Reading the interface of a minibinder for an Asgard UPF0215 protein

The starting design is a helical minibinder of 76 residues that rests its second helix, the following loop and its fourth helix against UPF0215 protein AM325_06670 from the Asgard group.

Target, possibly one domain of the protein: MSSIYRLDSTTPADATIGWKRGVRVLGVSESFVKNDMRSIMVGVVMRGDLRIDGFSVCTPTIGGSDSTDELVLMFNRLNRKDIRAWMLGGSVVSWFNIVDISELYQHTGTPVICISYHPSEGIEKYLKEYFPNDWKIRLDLLERIGERKPVHLQTGHTLYLSVAGIGHSRAKNLLDKLTIDGRVPEPVRVARTIAAGLHRDFIRTIQSNHE

Starting design: VMQEALEDYKKLLREYAKKKGVPLDDEEELELGAEDLFNIYPPGNVSFEDVEKDPELKKWVEKIMDSYLAMYQKSQ

A model of the two together, with the target as the first chain:
């Protein structure tokens, strides 16, 4: 009896129990130019049936250290009680502005799934060159995020995950629910598309006003 | 702008994939690889000349592209 009710992460039934059709996920991606001061970062609220249910924007400092705070502020502006997980398109954002996914989980009460598209390697060796005044702090953050673990999606593709407040098996099942094909989950794909459009059209507007 | 920079990184990745004999014809995968490259370059627009001038940066860029191409081939 107790083993059936616990259906721990070693069984498919346990993996599907926690994700309803109407589960809400907050997908995050961005667009920026390194010579600007701020990135345009977009959070999209998406249901497990792929319906978009809201979005918000924040603007982390390029090369800064405020991405976690900016995401928390964006989460608070959304003012939602029903978001069940973050789905981040990466933890190194806005030019080495590193998201502390444990802190993000702690401050929002919302599990974090951080997605990478290849194994983590080697950006640490340029931290001292690019950020001589605080590279140790950034390196410590990268190390606290921990090792990326491979996850094989039902689409036949591989993602690499770092998680906070959720197990890899449950994260994989949520990703499978939200990935139509390939290996870019829809919440992240839509967020990236919106961020690119906002970035392009905002810059074009500025250029037009000066002609 | 980021869109112009991404096109340069896409061109770099396409040329590298061709050199390695990897048929890379998925635009989404090309954009994912280009975004990885964008994230490691120093501030400013990137040119092929900039990559060739810095042997350590070149090694890093090629390592990232090798890793990406290896994973892309496994997904075929």
């Amino acid at each position: 009896m107790s083993s059936i009710y616990r259906l721990d992460s070693t069984t498919p039934a346990d993996a599907t129990i926690g994700w309803k059709r109407g589960v809400r996920v907050l997908g995050v991606s961005e667009s920026f130019v390194k010579n600007d001061m701020r990135s345009i970062m977009v959070g999209v609220v998406m249901r497990g049936d792929l319906r978009i249910d809201g979005f918000s924007v924040c603007t982390p400092t390029i090369g800064g250290s405020d991405s976690t705070d900016e995401l928390v502020l964006m989460f608070n502006r959304l003012n939602r009680k029903d978001i069940r997980a973050w789905m981040l398109g990466g933890s190194v954002v806005s030019w080495f502005n590193i998201v502390d996914i444990s802190e993000l989980y702690q401050h929002t009460g919302t599990p974090v799934i951080c997605i990478s598209y290849h194994p983590s390697e080697g950006i640490e060796k340029y931290l001292k060159e690019y950020f001589p005044n605080d590279w140790k702090i950034r390196l410590d953050l990268l190390e606290r995020i921990g090792e990326r673990k491979p996850v094989h999606l039902q689409t036949g593709h591989t993602l690499y995950l770092s998680v906070a407040g959720i197990g890899h098996s449950r994260a994989k099942n949520l990703l499978d629910k939200l990935t139509i094909d390939g290996r870019v989950p829809e919440p992240v794909r839509v967020a990236r598309t919106i961020a690119a459009g906002l970035h392009r059209d905002f810059i074009r507007t500025i250029q037009s006003n000066h002609e | 702008v980021m869109q112009e920079a991404l096109e340069d990184y896409k061109k770099l990745l396409r040329e590298y994939a061709k050199k390695k004999g990897v048929p890379l014809d998925d635009e989404e995968e090309l954009e994912l690889g280009a975004e990885d490259l964008f994230n490691i370059y120093p501030p400013g627009n990137v040119s092929f000349e900039d990559v060739e001038k810095d042997p350590e940066l070149k090694k890093w860029v090629e390592k990232i592209m090798d890793s990406y191409l290896a994973m892309y081939q496994k997904s075929q």

On the binder's helix 2, E29 forms a salt bridge with target R183, L32 lies against target Y117 and V184, and F38 meets target F32 and K34. The loop reaches target W95 and Y130, while helix 4 sets W60 against target Y126. All structures and outcomes here come from computation, and none is a measurement. Each step alters the template, meaning the best design so far, and its changes are kept only if the variant becomes the new template.

1. P43Y+W60A replaces a loop proline resting on target W95 and a helix 4 tryptophan resting on target Y126. Is the variant at least as good as the template? Result: No, it is predicted to fall short. It has no reliable placement on the target. Losing either ring contact could be responsible, but the pair cannot be separated.

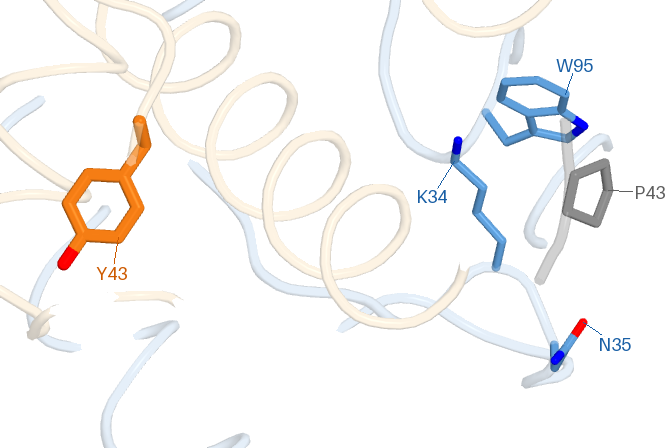
P43Y laid onto the template's pose near target K34, N35 and W95, with the old side chain gray, the new one orange and target residues blue. These views use one predicted model apiece and draw its polar contacts as dashes; only those that persist from model to model count as bonds in the text.

2. E29D+I40N+W60A alters the salt bridge partner of target R183, an isoleucine whose backbone hydrogen-bonds to target Y130, and the tryptophan on target Y126. Is this harmful or helpful? Result: Harmful, by prediction. The binder's position is again uncertain. W60A, shared with step 1, is a suspect, though a shorter acid or a polar residue at 40 may also cost something.

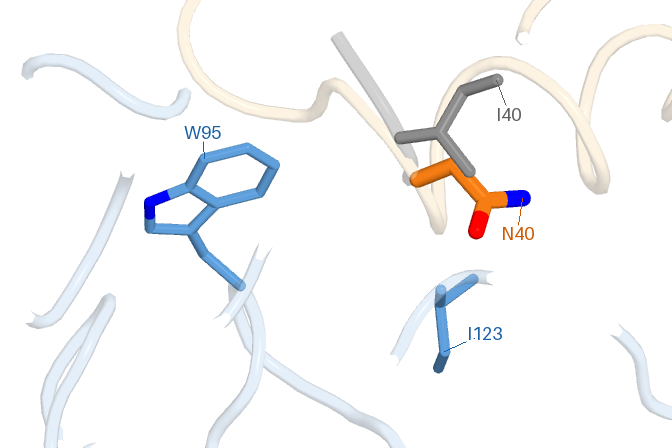
I40N laid onto the template's pose, with target W95 and I123.

3. F38L+Y41G removes two aromatic rings where helix 2 runs into the loop. F38 touches target F32 and K34, and both old residues make backbone hydrogen bonds to that lysine. Would the grip tighten or loosen? Result: It is predicted to tighten greatly, and this becomes the template. The binder shifts, with L38 still holding target K34, the G41 backbone bonding to target W95, and N39 settling against target F32. Less bulk and a more flexible backbone may let this segment seat better, though neither change earns the credit alone.

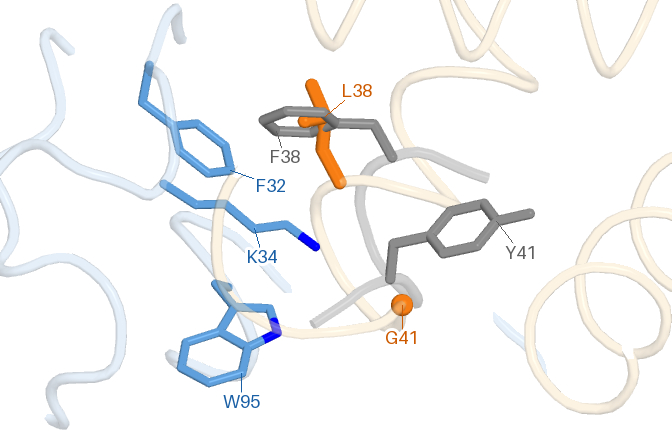
F38L+Y41G with target F32, K34 and W95.

4. L38D puts an acid in place of the leucine that leans on target K34 and bonds to it through the backbone. How well does this variant bind? Result: Far less well, the prediction says. No dependable arrangement emerges. Despite the nearby positive charge, the site probably needs a nonpolar group against the lysine's hydrocarbon stem, and aspartate also suits helices poorly.

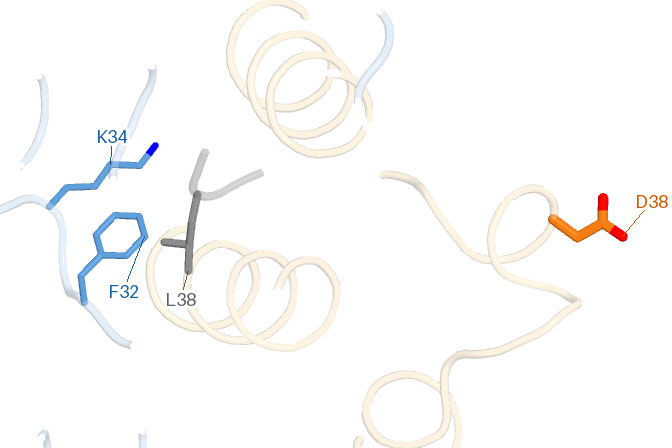
L38D laid onto the template's pose, with target F32 and K34.

5. E31D shortens a helix 2 acid that only grazes target R192. How does the variant compare with the template? Result: It is expected to underperform badly. D31 has no lasting target contact, and binder N39 loses a hydrogen bond to the backbone of target W95. Glutamate's longer reach or greater helix preference may explain the gap.

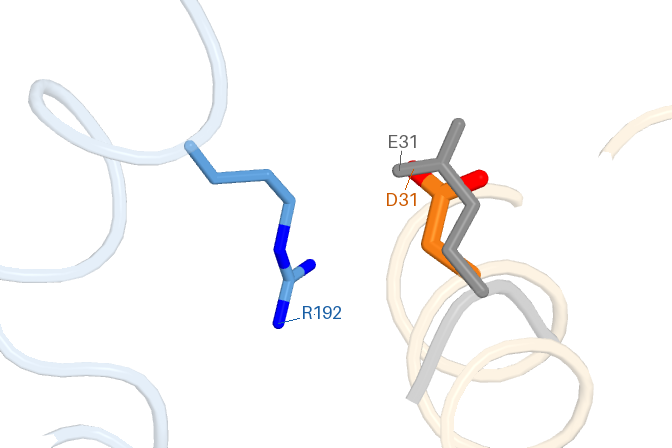
E31D with target R192.

6. W60I+S67W+M71W remodels helix 4, where W60 contacts target F96, Y126 and Y130, S67 meets target P119, and M71 meets target Y117 and Y160. Does it clear the template's bar? Result: No, it is predicted to fall far short. The binder moves, and both new tryptophans reach target H118, but I60 only skims target E129 and Y130. New bulk elsewhere apparently fails to replace the lost aromatic packing, and may itself displace the helix.

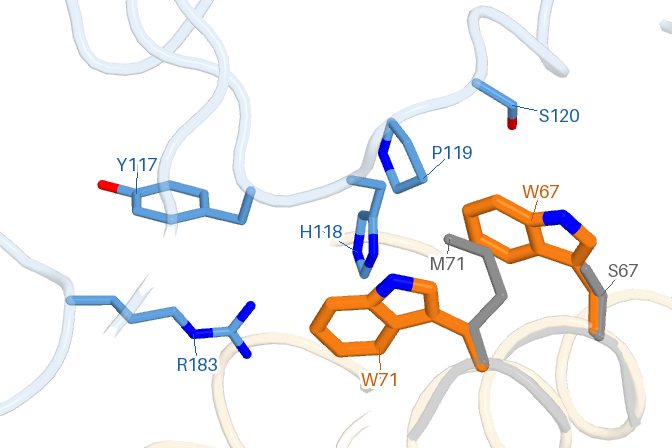
S67W+M71W, with the old binder laid onto the new pose beside target Y117, H118, P119 and R183.

7. M2R+L38V+Y68F changes a helix 1 methionine on target V33 and H199, the leucine on target K34, and a helix 4 tyrosine just reaching target R183. Does this hurt or help? Result: It is predicted to help, and all three changes enter the template. V38 touches target F32 as well as K34, and Q3 gains target N35. R2 has no stable partner and F68 remains marginal, so the contacts do not settle which change matters.

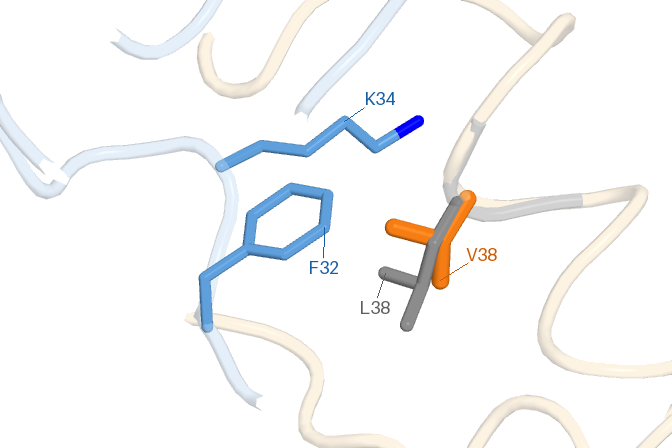
L38V with target F32 and K34.

8. K74M removes the charge from a helix 4 residue lightly touching target T158 and Y160. Would it tighten or loosen the hold? Result: Loosen it greatly, by prediction. The variant cannot be placed with confidence. Such faint contacts do not explain so large a loss.

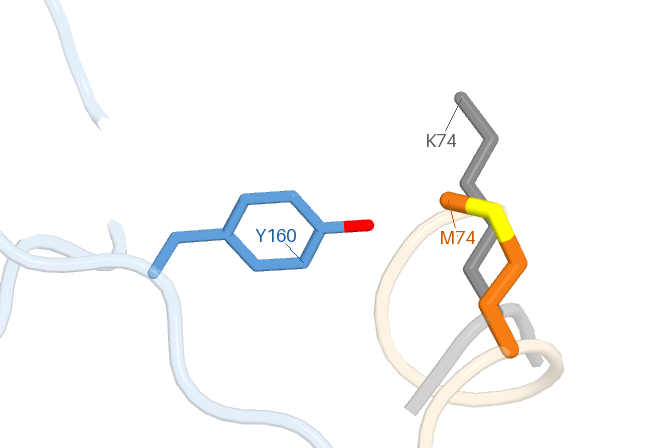
K74M laid onto the template's pose, with target Y160.

9. Y9Q+E35Y+S75Y spans three helices. Y9 brushes target K34, E35 forms a salt bridge with target R192, and S75 touches target R183 while bonding backbone to backbone with target T158. How does binding fare? Result: It is expected to be much weaker. Q9 is disengaged, Y35 hydrogen-bonds to target E30, and Y75 lies on target T158 without the backbone bond. The lost polar links may outweigh these contacts, even though binder E31 now pairs with target R192.

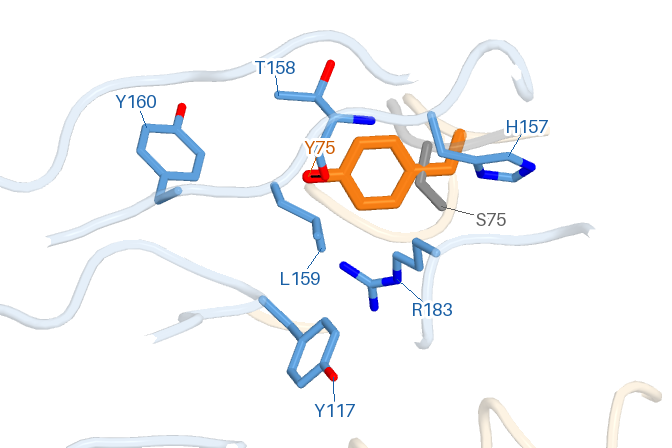
S75Y, with the old binder laid onto the new pose beside target H157, T158, Y160 and R183.

10. L32I+S67K+Y72Q alters the leucine on target Y117 and V184, the serine on target P119, and a tyrosine at the edge of target R183. How does it measure up? Result: It is predicted to trail the template widely. In a shifted pose, I32 loses target V184, K67 and Q72 make only glancing contacts, and N39 lets go of target V92. The repositioning may spoil the fit along helix 2.

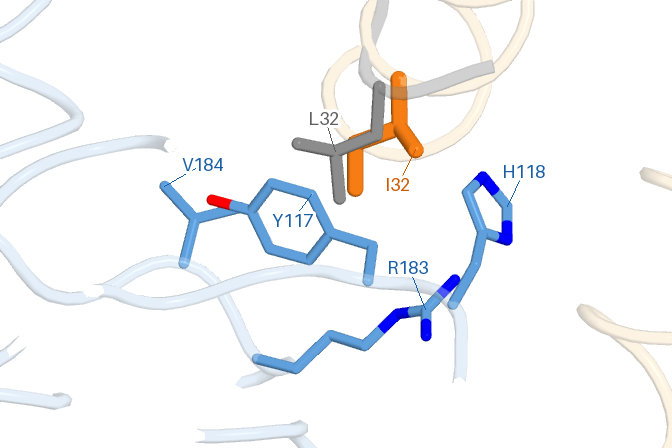
L32I with target Y117, H118, R183 and V184.

11. G41W+E56M replaces the loop glycine bonded to target W95 and a helix 4 acid paired with target K125. Does the variant at least match the template? Result: No, its computed standing is far lower. No clear binding mode appears. Tryptophan may crowd the loop, and methionine cannot form the salt bridge.

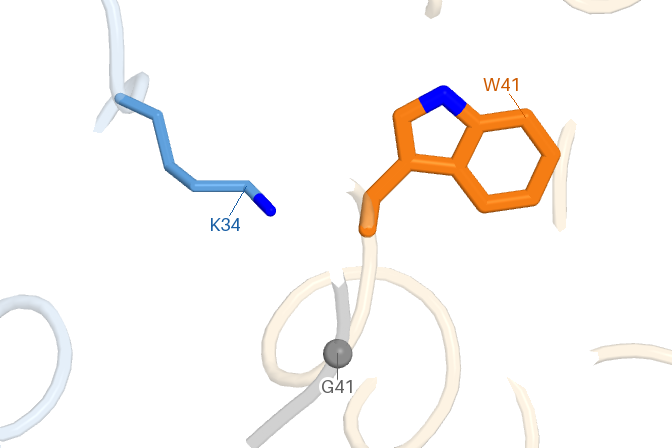
G41W with target K34.

12. L57E+Y72K puts charges at two helix 4 positions in slight contact with target Y130 and R183, respectively. Is that harmful or helpful? Result: Very harmful, according to the prediction. Neither new residue engages the target steadily, and S75 loses target R183. The old side chains may support the binder's own packing, which these contacts cannot confirm.

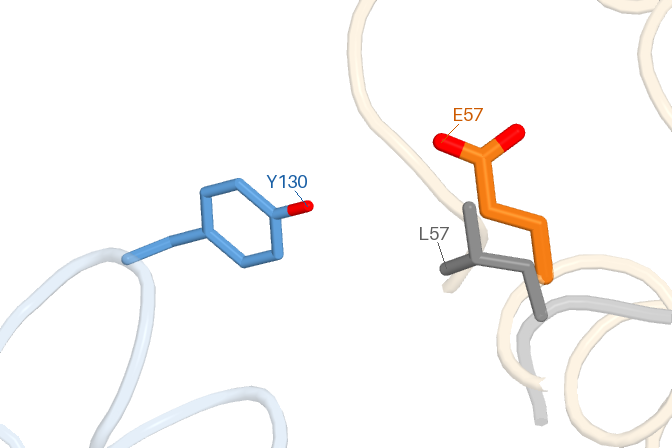
L57E with target Y130.

13. L6P changes a helix 1 leucine with no persistent target contact. Would the grip grow tighter or looser? Result: Much looser, as modelled. The complex has no trustworthy geometry. Proline lacks the backbone hydrogen that a helix uses for bonding, so it probably disturbs the binder's fold.

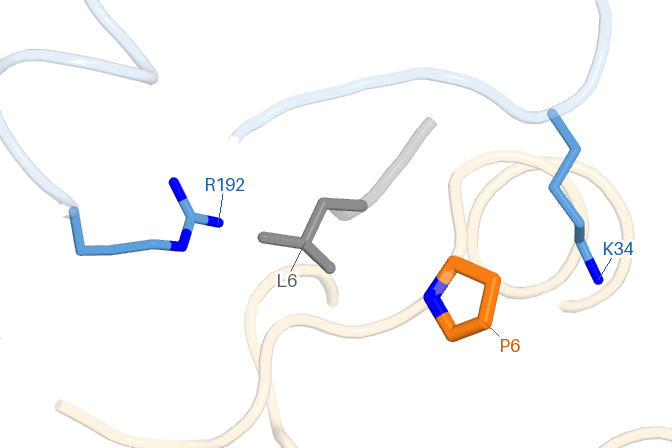
L6P laid onto the template's pose, with target K34 and R192.

14. E28G+D36F+L57V changes an acid grazing target V184 and R189, another resting on target H118, and the leucine near target Y130. How well does the binder hold afterward? Result: Far less well, by prediction. Its placement is unresolved. Glycine and valine may weaken their helices, and phenylalanine may crowd the histidine, but no cause is isolated.

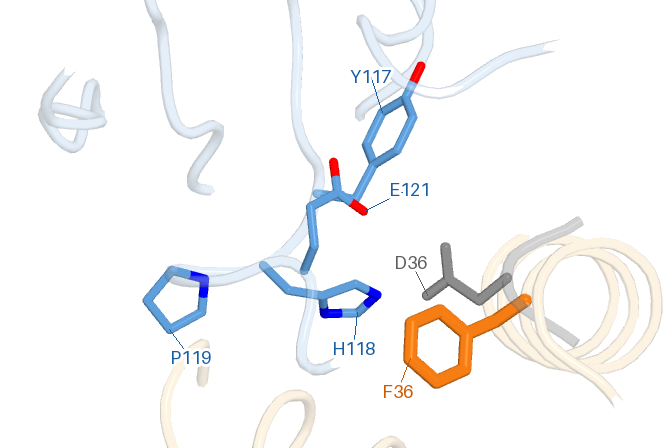
D36F with target Y117, H118, P119 and E121.

15. P42A+K63Q replaces a loop proline whose backbone bonds to target K34 and a helix 4 lysine skimming target E121 and G122. How does it compare with the template? Result: It is expected to perform far worse. No convincing pose is found. Alanine could make the same backbone bond, so lost loop rigidity or lost charge is a likelier cause.

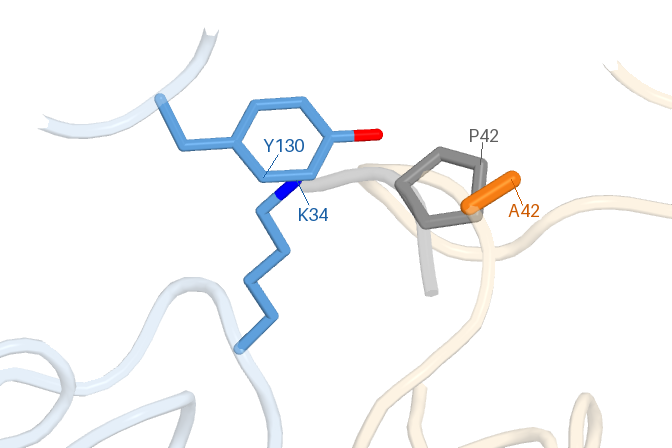
P42A with target K34 and Y130.

16. V38L returns leucine to the spot where valine touches target F32 and K34 and makes a backbone bond to the latter. Does it meet the template's standard? Result: Yes, it is predicted to surpass it, and becomes the template. L38 touches both residues without that bond, and Y9 now rests on target K34. Leucine's reach and helix preference probably suit this site. The gain in step 7 therefore likely comes from M2R, Y68F or both.

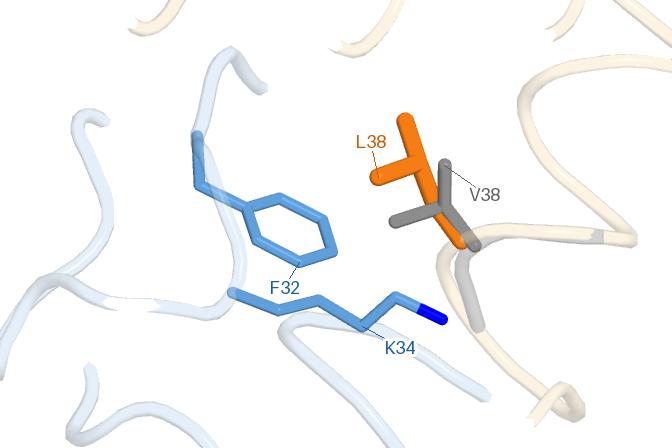
V38L with target F32 and K34.

17. W60A, on its own, removes the ring lying among target F96, Y126 and Y130. Is it damaging or useful? Result: Severely damaging, by prediction. A60 makes no sustained contact, the binder shifts, and N39 loses its bond to the backbone of target V92. The tryptophan appears to anchor the pose well beyond its own patch.

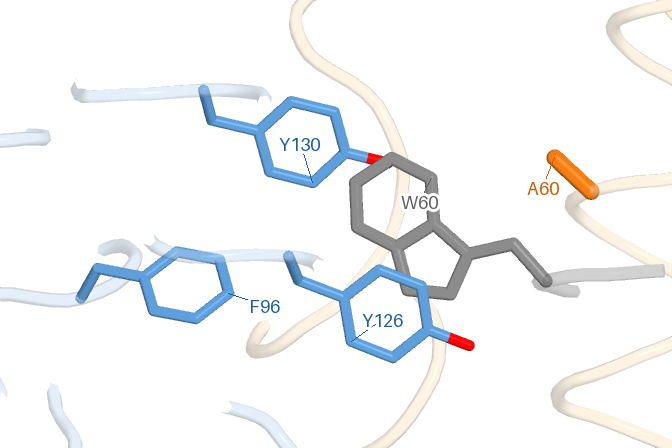
W60A with target F96, Y126 and Y130.

18. E28K+P43V+W60K changes an acid paired with target R189 but close to target D181, the proline on target W95 and Y130, and the same tryptophan. Would the grip tighten or loosen? Result: It is predicted to loosen sharply. The binder has no credible placement. Lysine probably substitutes poorly among aromatic rings, and reversing the charge at 28 may trade one repulsion for another.

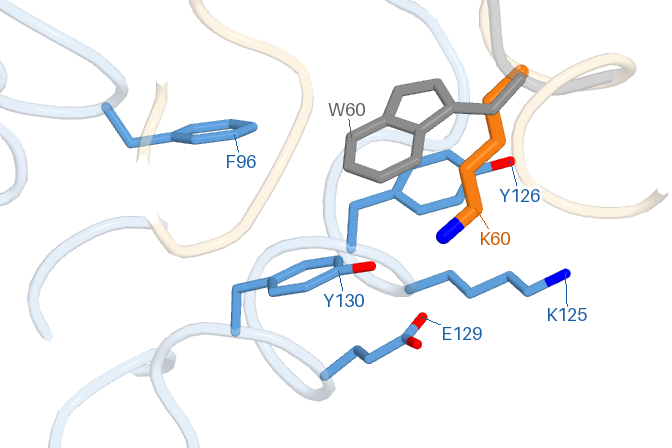
W60K laid onto the template's pose, with target F96, K125, Y126, E129 and Y130.

The best design is the variant from step 16. It carries M2R+F38L+Y41G+Y68F, has a confidently modelled interface, and is predicted to be far better than the start.

Final design: VRQEALEDYKKLLREYAKKKGVPLDDEEELELGAEDLLNIGPPGNVSFEDVEKDPELKKWVEKIMDSFLAMYQKSQ

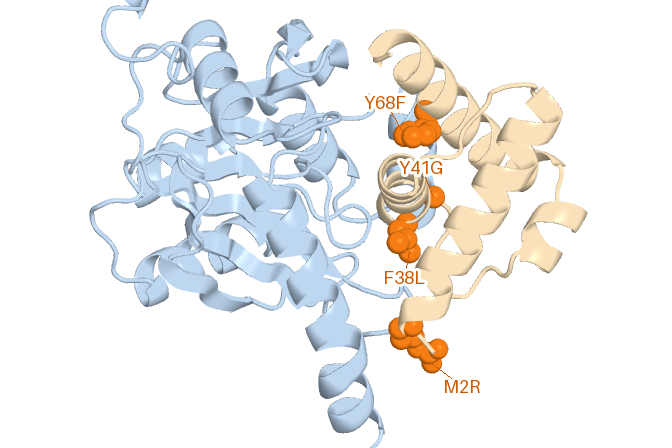
The whole final complex, with the target pale blue, the binder pale orange and side chains that differ from the start as orange spheres.

The predictions favor tryptophan at binder position 60, against target F96, Y126 and Y130, and leucine at 38, against target F32 and K34. Single changes support both choices. They also favor a compact G41, P42, P43 loop beside target W95, although that evidence comes from combined changes. Just before the loop, N39 is never varied, but its hydrogen bonds to the target backbone at V92, S94, W95 and F96 suggest a central role.

Around this core, the favored design pairs the acids E28, E29, E35 and E56 with target R189, R183, R192 and K125, respectively. It also sets L32 on target V184 and joins the backbones of S75 and target T158. E31 and K74 are preferred to the replacements tried, despite their slight contacts. The predictions argue against shrinking position 60, placing an acid at 38 or putting proline in helix 1, and, less directly, against adding bulky rings to the loop or along helix 4.